# Minibinder mutations against a DinB-like domain-containing protein

A tryptophan ends the chain of the target, a DinB-like domain-containing protein from Acidobacteriota, and offers its broad ring to an 84-residue minibinder. All structures and binding outcomes here are computed, not measured.

Target sequence: MEQRDKDRLLSNLKSLPNELEDLLKDLDEQTLRWRPIPNKWSVKEIMCHLRDMEQLAYLARYRRILTEDNPQLANVDQDRIAFESDYINQDANAALKEFKQLRRETIQTLGATPTEVWSRSGTHETDGPLTVEQLVVRQIKGNDLNHLVQMKDIVRLKMPW

Starting binder: EDYFDLDDLEDDDEFQRDFLRELLSRLDPSSREELLRFIREFRRRNPGAGSSEALEQAIIEFFYDIDSDNQEAFLDVVRAFRKR

Backbone model:
């Protein structure tokens, strides 16, 4: 990977905290806790999920890959964590604040890592070998984008009936 | 064969009936047929008296079953109806 590719990926990681802040700033508690269907997450629950995945599914994995030789990367049981953590009763803005701090640590960790080191890998329990670069792309496209769209859709779906 | 006529909804459902009519006009043919199947299932589960909340939930469930292009069309209709 070239330095410009690293810089682009870091720029993409930096954009999500501001987009989440803009999304949440004008939402009342009724909207934050609204589940569009009983078995789907609310905006608040997705925000708490993003915080926990940042710590457990991304930052922790980057640190292990950068310090261990081909570590085993266990699946994160996101449904069990959500159930045990009682997301619906947490504070969405507190979760956003925690997420922003964790994302800063992720960006600083990756930013301090030379481009040639981004080829280091761990073995993901389900997907097999994954490099740092591949995990960052998954974080941006699979985690950040998908959940931002999911949250925006929930806000747009909430209408007077 | 059985089909759901939007005019079968009660007067209290006029907003929801107009929303469904507009949505049907914007969906591609396969998604239009899928919406009609959801409406038939709603009528089967709520014979004689549909609740506005039950119809709202069925409409939202439909949103999650269609593809992203049809989801954007759906949300454009929601946006248009919020301004009324």
């Amino acid at each position: 990977m070239e330095q410009r590719d690293k810089d682009r990926l870091l720029s993409n990681l930096k954009s999500l905290p501001n987009e989440l802040e803009d999304l949440l700033k004008d939402l009342d508690e009724q909207t934050l806790r609204w589940r569009p269907i009983p078995n789907k997450w609310s905006v608040k629950e997705i925000m708490c999920h993003l915080r926990d995945m940042e710590q457990l599914a991304y930052l922790a994995r980057y640190r292990r890959i950068l310090t261990e030789d081909n570590p085993q990367l266990a699946n994160v049981d996101q449904d069990r964590i959500a159930f045990e953590s009682d997301y619906i009763n947490q504070d969405a803005n507190a979760a956003l604040k925690e997420f922003k701090q964790l994302r800063r640590e992720t960006i600083q960790t990756l930013g301090a890592t030379p481009t040639e080191v981004w080829s280091r890998s761990g073995t993901h329990e389900t997907d097999g070998p994954l490099t740092v670069e591949q995990l960052v792309v998954r974080q941006i496209k699979g985690n950040d984008l998908n959940h931002l769209v999911q949250m925006k859709d929930i806000v747009r779906l909430k209408m007077p009936w | 064969e059985d089909y759901f006529d939007l005019d079968d909804l009660e007067d209290d459902d006029e907003f929801q009936r107009d929303f469904l009519r507009e949505l049907l006009s914007r969906l591609d043919p396969s998604s239009r047929e899928e919406l009609l199947r959801f409406i038939r299932e709603f009528r089967r589960r709520n014979p004689g008296a549909g609740s506005s909340e039950a119809l709202e939930q069925a409409i939202i469930e439909f949103f999650y079953d269609i593809d992203s292009d049809n989801q954007e069309a759906f949300l454009d209709v929601v946006r248009a109806f919020r301004k009324r």

Initially, binder helices 1 and 3 surround that tryptophan, W161. Helix 3 also lies against the target's W34–K40 loop and helical L157, while helix 4 meets target R156 through M159.

## Trial 1: D13→N/F74→L

This variant is predicted to bind far more tightly than the start and becomes the best design so far. On helix 4, F74 rests against target L157, which the smaller leucine only grazes; binder loop position 13 makes no lasting contact either way. Elsewhere, binder E56 and I59 move onto target M159, and binder F15 onto target P160. Losing the ring may let the interface resettle, but neither mutation is tested alone.

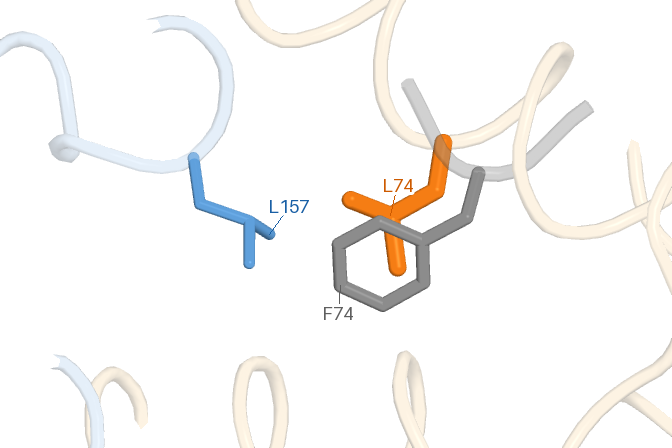
F74→L beside target L157, with the old side chain gray, the new one orange and target residues blue. Dashes in these pictures mark polar contacts in a single prediction; some don't hold up in repeat predictions, and the text doesn't count them.

## Trial 2: E56→D/R82→K

Predicted affinity declines from the best design so far, and the pair is dropped. On helix 3, D56 keeps target M159 and adds a hydrogen bond to W161. On helix 4, K82 retains arginine's hydrogen bonds to the target backbone at V155 and K158 but loses the one at R156. That loss may contribute, though the mixed contacts leave the cause open.

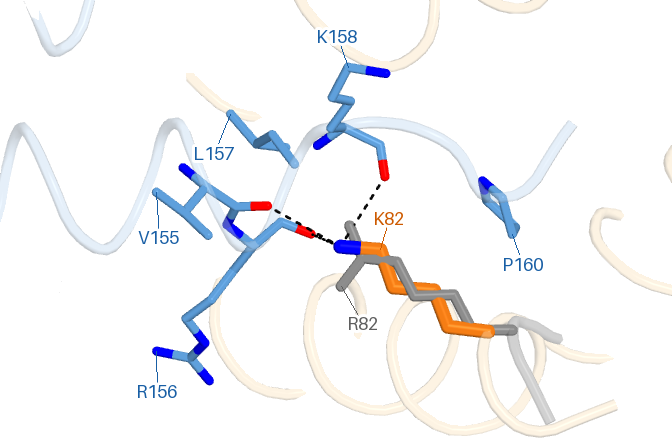
R82→K near target V155, R156, K158 and P160.

## Trial 3: E56→Q/Y64→F

Calculations indicate that these mutations strongly disfavor complex formation, so neither stays. Binder position 56 loses its charge and trades target M159 for W161. Without its hydroxyl, the ring at 64 on helix 3 still meets target P36, K40 and L157 but leaves I37. Packing against target P160 also thins, suggesting a wider shift.

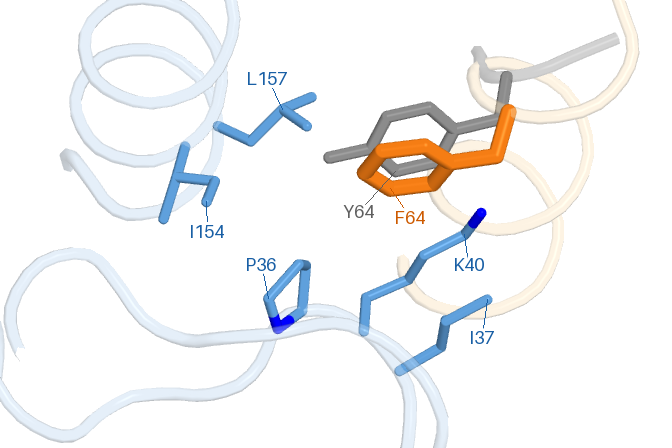
Y64→F among target P36, I37, K40 and L157.

## Trial 4: E61→D/E72→L

With this pair, the binder is expected to bind much less avidly, and both are discarded. Previously, E61 on helix 3 touches target I37, and E72 on helix 4 forms a salt bridge with target R156. The variant cannot be placed reliably, but leucine's inability to pair with that charge is a plausible cost.

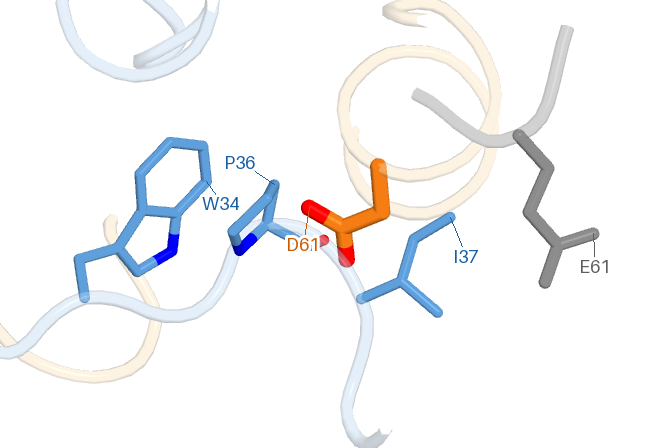
E61→D overlaid on the earlier pose, near target W34, P36 and I37.

## Trial 5: Q16→E/E61→D/Y64→D/R82→E

The modelled interaction suffers greatly, and the set is dropped. No dependable pose shows what becomes of binder Q16 against target W161, or binder E61 against target I37. Aspartate at 64 removes a broad packing ring, and glutamate at 82 cannot donate hydrogen bonds to backbone carbonyls; either could matter.

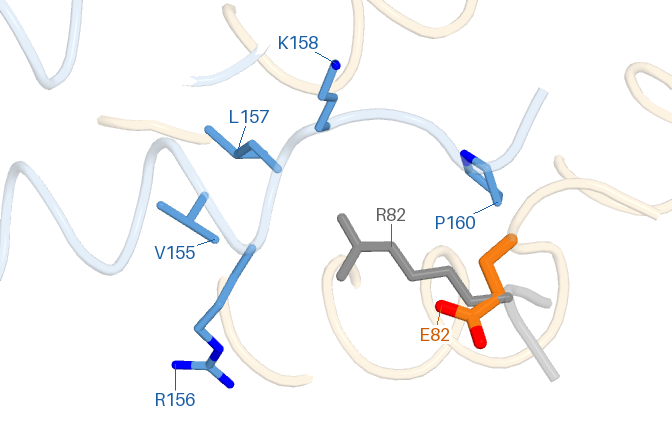
R82→E overlaid on the earlier pose, near target V155, R156 and K158.

## Trial 6: I60→V/F63→K

This variant is predicted to bind far worse and is set aside. On helix 3, I60 covers target W34, P36 and I37, while F63 lies against target D153 and L157. The new arrangement is uncertain, but trimming one hydrophobic side chain and charging the other probably weakens this largely nonpolar patch.

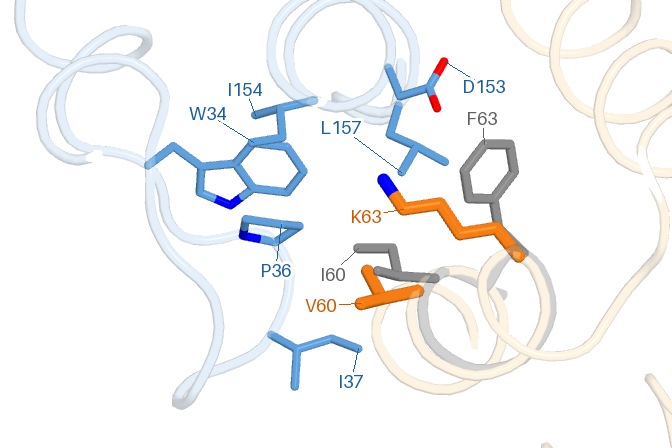
I60→V/F63→K overlaid on the earlier pose, with target W34, P36, I37, D153 and L157.

## Trial 7: F19→Y/I60→E

Against the best design so far, computed binding is much weaker, and neither mutation is kept. F19 on helix 1 had rested on target P160 and W161; the variant has no trustworthy pose. Burying either a new hydroxyl there or a carboxylate beside target W34, P36 and I37 could be costly.

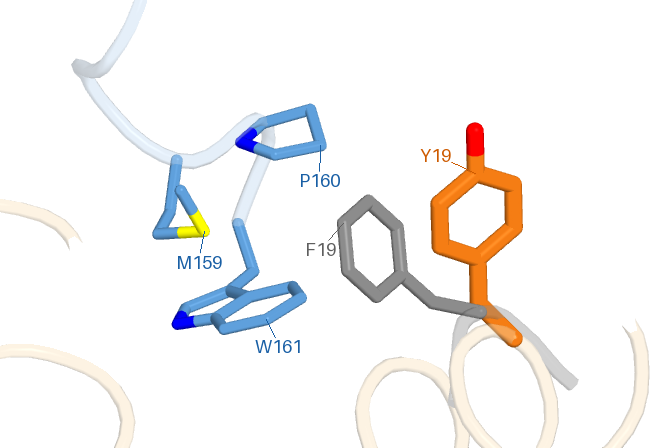
F19→Y overlaid on the earlier pose, beside target M159, P160 and W161.

## Trial 8: V78→I/R79→D

Predicted affinity improves, making this the best design so far. On helix 4, V78 only brushes the target, whereas the larger isoleucine packs against its L157 and M159. Binder R79 has no stable partner, but D79 forms a salt bridge with target R156, as binder D76 now does too. Fuller packing and better charge pairing may together outweigh binder R82's lost contacts with target V155 and P160.

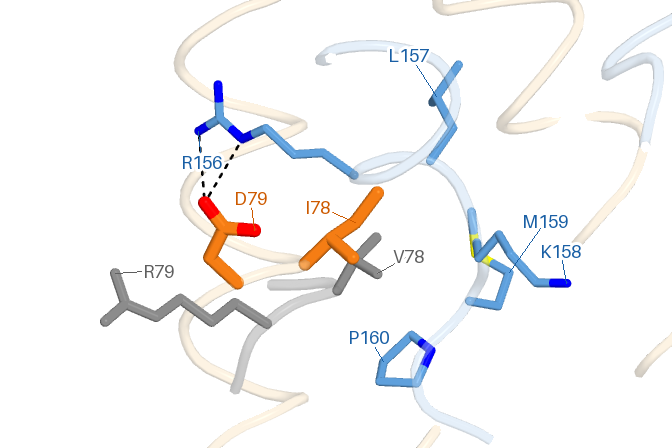
V78→I/R79→D with target R156, L157 and M159.

## Trial 9: D2→I/G50→S/I60→L/R82→K

The calculations favor complex formation with this set, and all four mutations carry forward. Binder L60 keeps target W34 and P36 but exchanges I37 for L157. Binder K82 preserves the backbone hydrogen bonds to target R156 and K158, adds one to V155 and touches P160. Binder E56 gains a hydrogen bond to target W161, while binder loop positions 2 and 50 remain without lasting contacts. Lysine also appeared in trial 2's decline, so its value may depend on context.

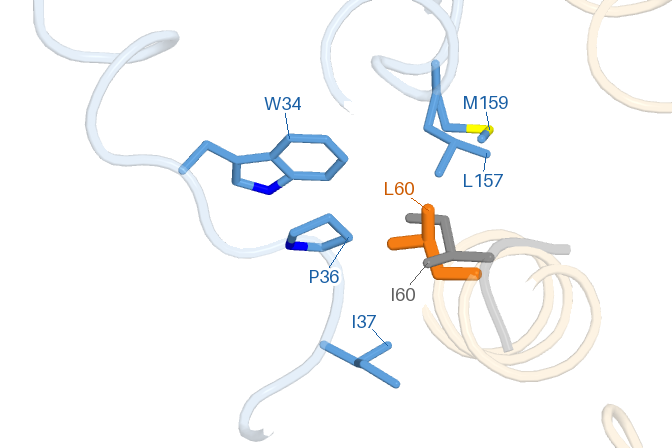
I60→L among target W34, P36, I37 and L157.

## Trial 10: D8→E/Q57→R

The binder is expected to bind about as before, and the pair is not adopted. Its loop position 8 has no steady partner with either acid. On helix 3, Q57 only skims target P36 and arginine finds no lasting contact, so little seems to be at stake.

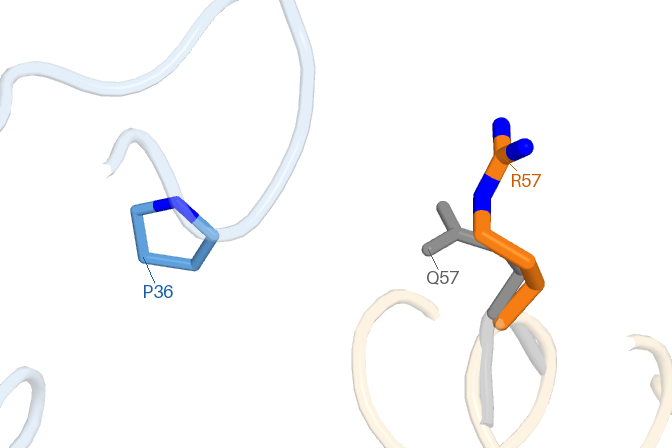
Q57→R near target P36.

## Trial 11: Q16→F/L75→D

The predicted interaction suffers severely, and both are rejected. Q16 on helix 1 had touched target W161, and L75 on helix 4 had packed against target R156 and L157. No reliable pose emerges. Aspartate may sacrifice needed nonpolar packing despite the nearby arginine, or phenylalanine may crowd the tryptophan.

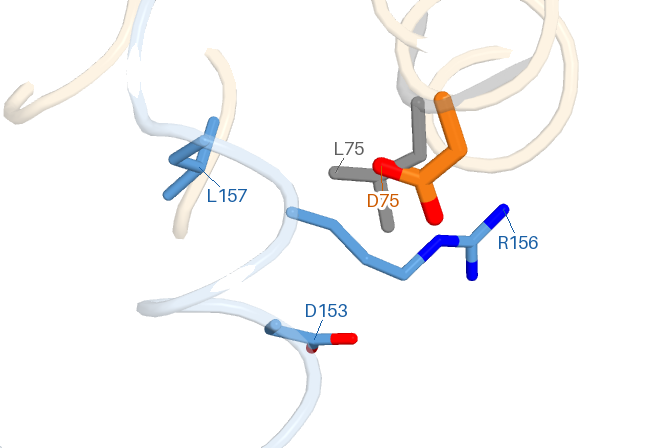
L75→D overlaid on the earlier pose, with target D153, R156 and L157.

## Trial 12: E56→S/Y64→W

This variant is modelled to bind about as well, leaving the best design so far unchanged. Binder S56 keeps the hydrogen bond to target W161 but loses M159. Binder W64 retains tyrosine's partners and adds target I154. Both may be tolerated, or their effects may cancel.

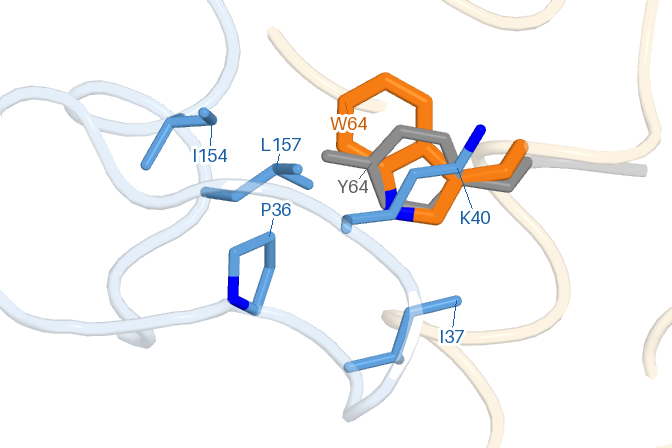
Y64→W among target P36, I37, K40, I154 and L157.

## Trial 13: F15→G/L60→R

Compared with the best design so far, predicted binding is weaker, so the pair is dropped. Glycine removes F15's packing against target P160 and W161 and may loosen binder helix 1. Binder R60 keeps target W34 and P36, even hydrogen-bonding to the latter's backbone, but loses L157. The new contacts apparently fail to repay the lost packing.

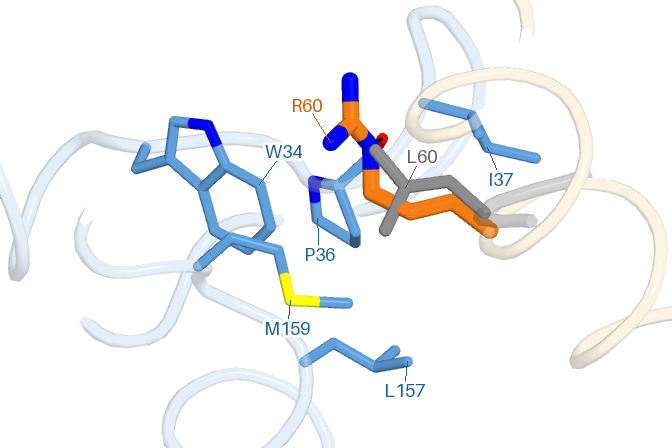
L60→R near target W34, P36 and L157.

## Trial 14: Q16→R/L60→F/Y64→G/K82→S

Computed affinity falls sharply, and none is retained. All four binder positions had touched the target, and the variant cannot be positioned with confidence. Glycine removes the ring spanning target P36 and L157, and serine is probably too short for lysine's backbone bonds, but the effects cannot be separated.

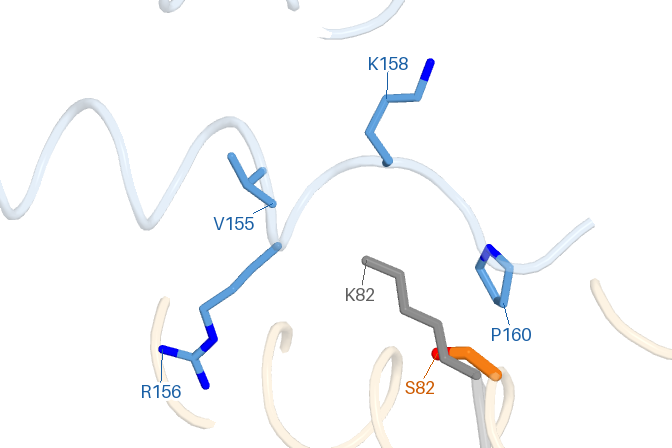
K82→S overlaid on the earlier pose, near target V155, R156, K158 and P160.

## Trial 15: A49→M/E56→Q/Q57→Y/F81→Y

Calculations indicate that this set disfavors binding, and it is not kept. Binder Q56 touches target W161 but loses glutamate's hydrogen bond to it and the M159 contact. On helix 4, Y81 gives up phenylalanine's packing against target P160. Binder Y57 and loop residue M49 make no stable contacts, so the losses at 56 and 81 seem likelier causes.

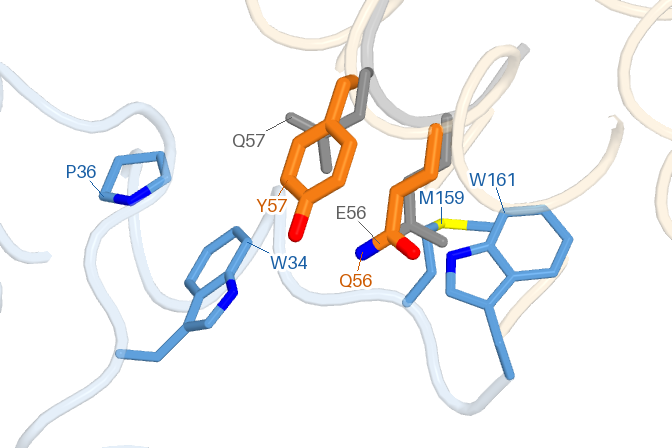
E56→Q/Q57→Y with target W34, P36, M159 and W161.

## The resulting design and what the target wants

The best design overall comes from trial 9. It carries D2→I/D13→N/G50→S/I60→L/F74→L/V78→I/R79→D/R82→K, has a confidently modelled interface and is predicted to bind far better than the start.

Final binder: EIYFDLDDLEDDNEFQRDFLRELLSRLDPSSREELLRFIREFRRRNPGASSSEALEQAILEFFYDIDSDNQEALLDVIDAFKKR

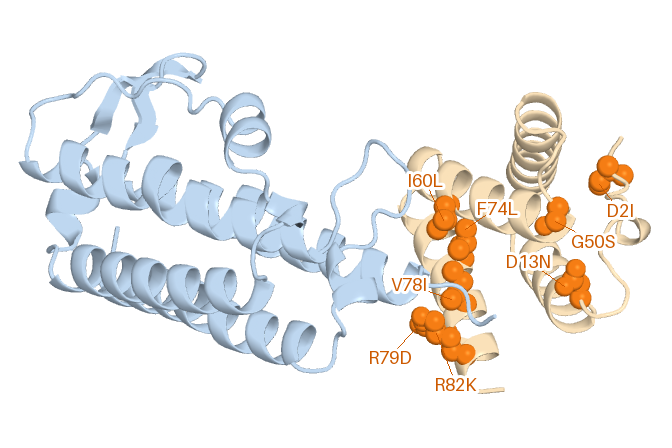
The final complex, with the target pale blue, the binder pale orange and side chains changed from the start as orange spheres.

The predictions favor hydrophobic cover for target L157 and the W34–K40 loop: aliphatic binder residues at 60, 75 and 78, phenylalanine at 63, and tyrosine or possibly tryptophan at 64. Around the target's M159–W161 tail, they favor binder F15, F19, L55, I59 and F81, with Q16 alongside and a hydrogen-bonding residue such as glutamate at 56. Target R156 is best met by acids at binder 72, 76 and 79, and the adjacent backbone by a long donor, lysine or arginine, at 82.

The predictions disfavor variants with charge at binder 60, 63 or 75, no ring at 15 or 64, an added hydroxyl at 19 or 81, glutamine at 56, or no acid at 72. Because every trial combines mutations, these preferences remain inferences about individual positions.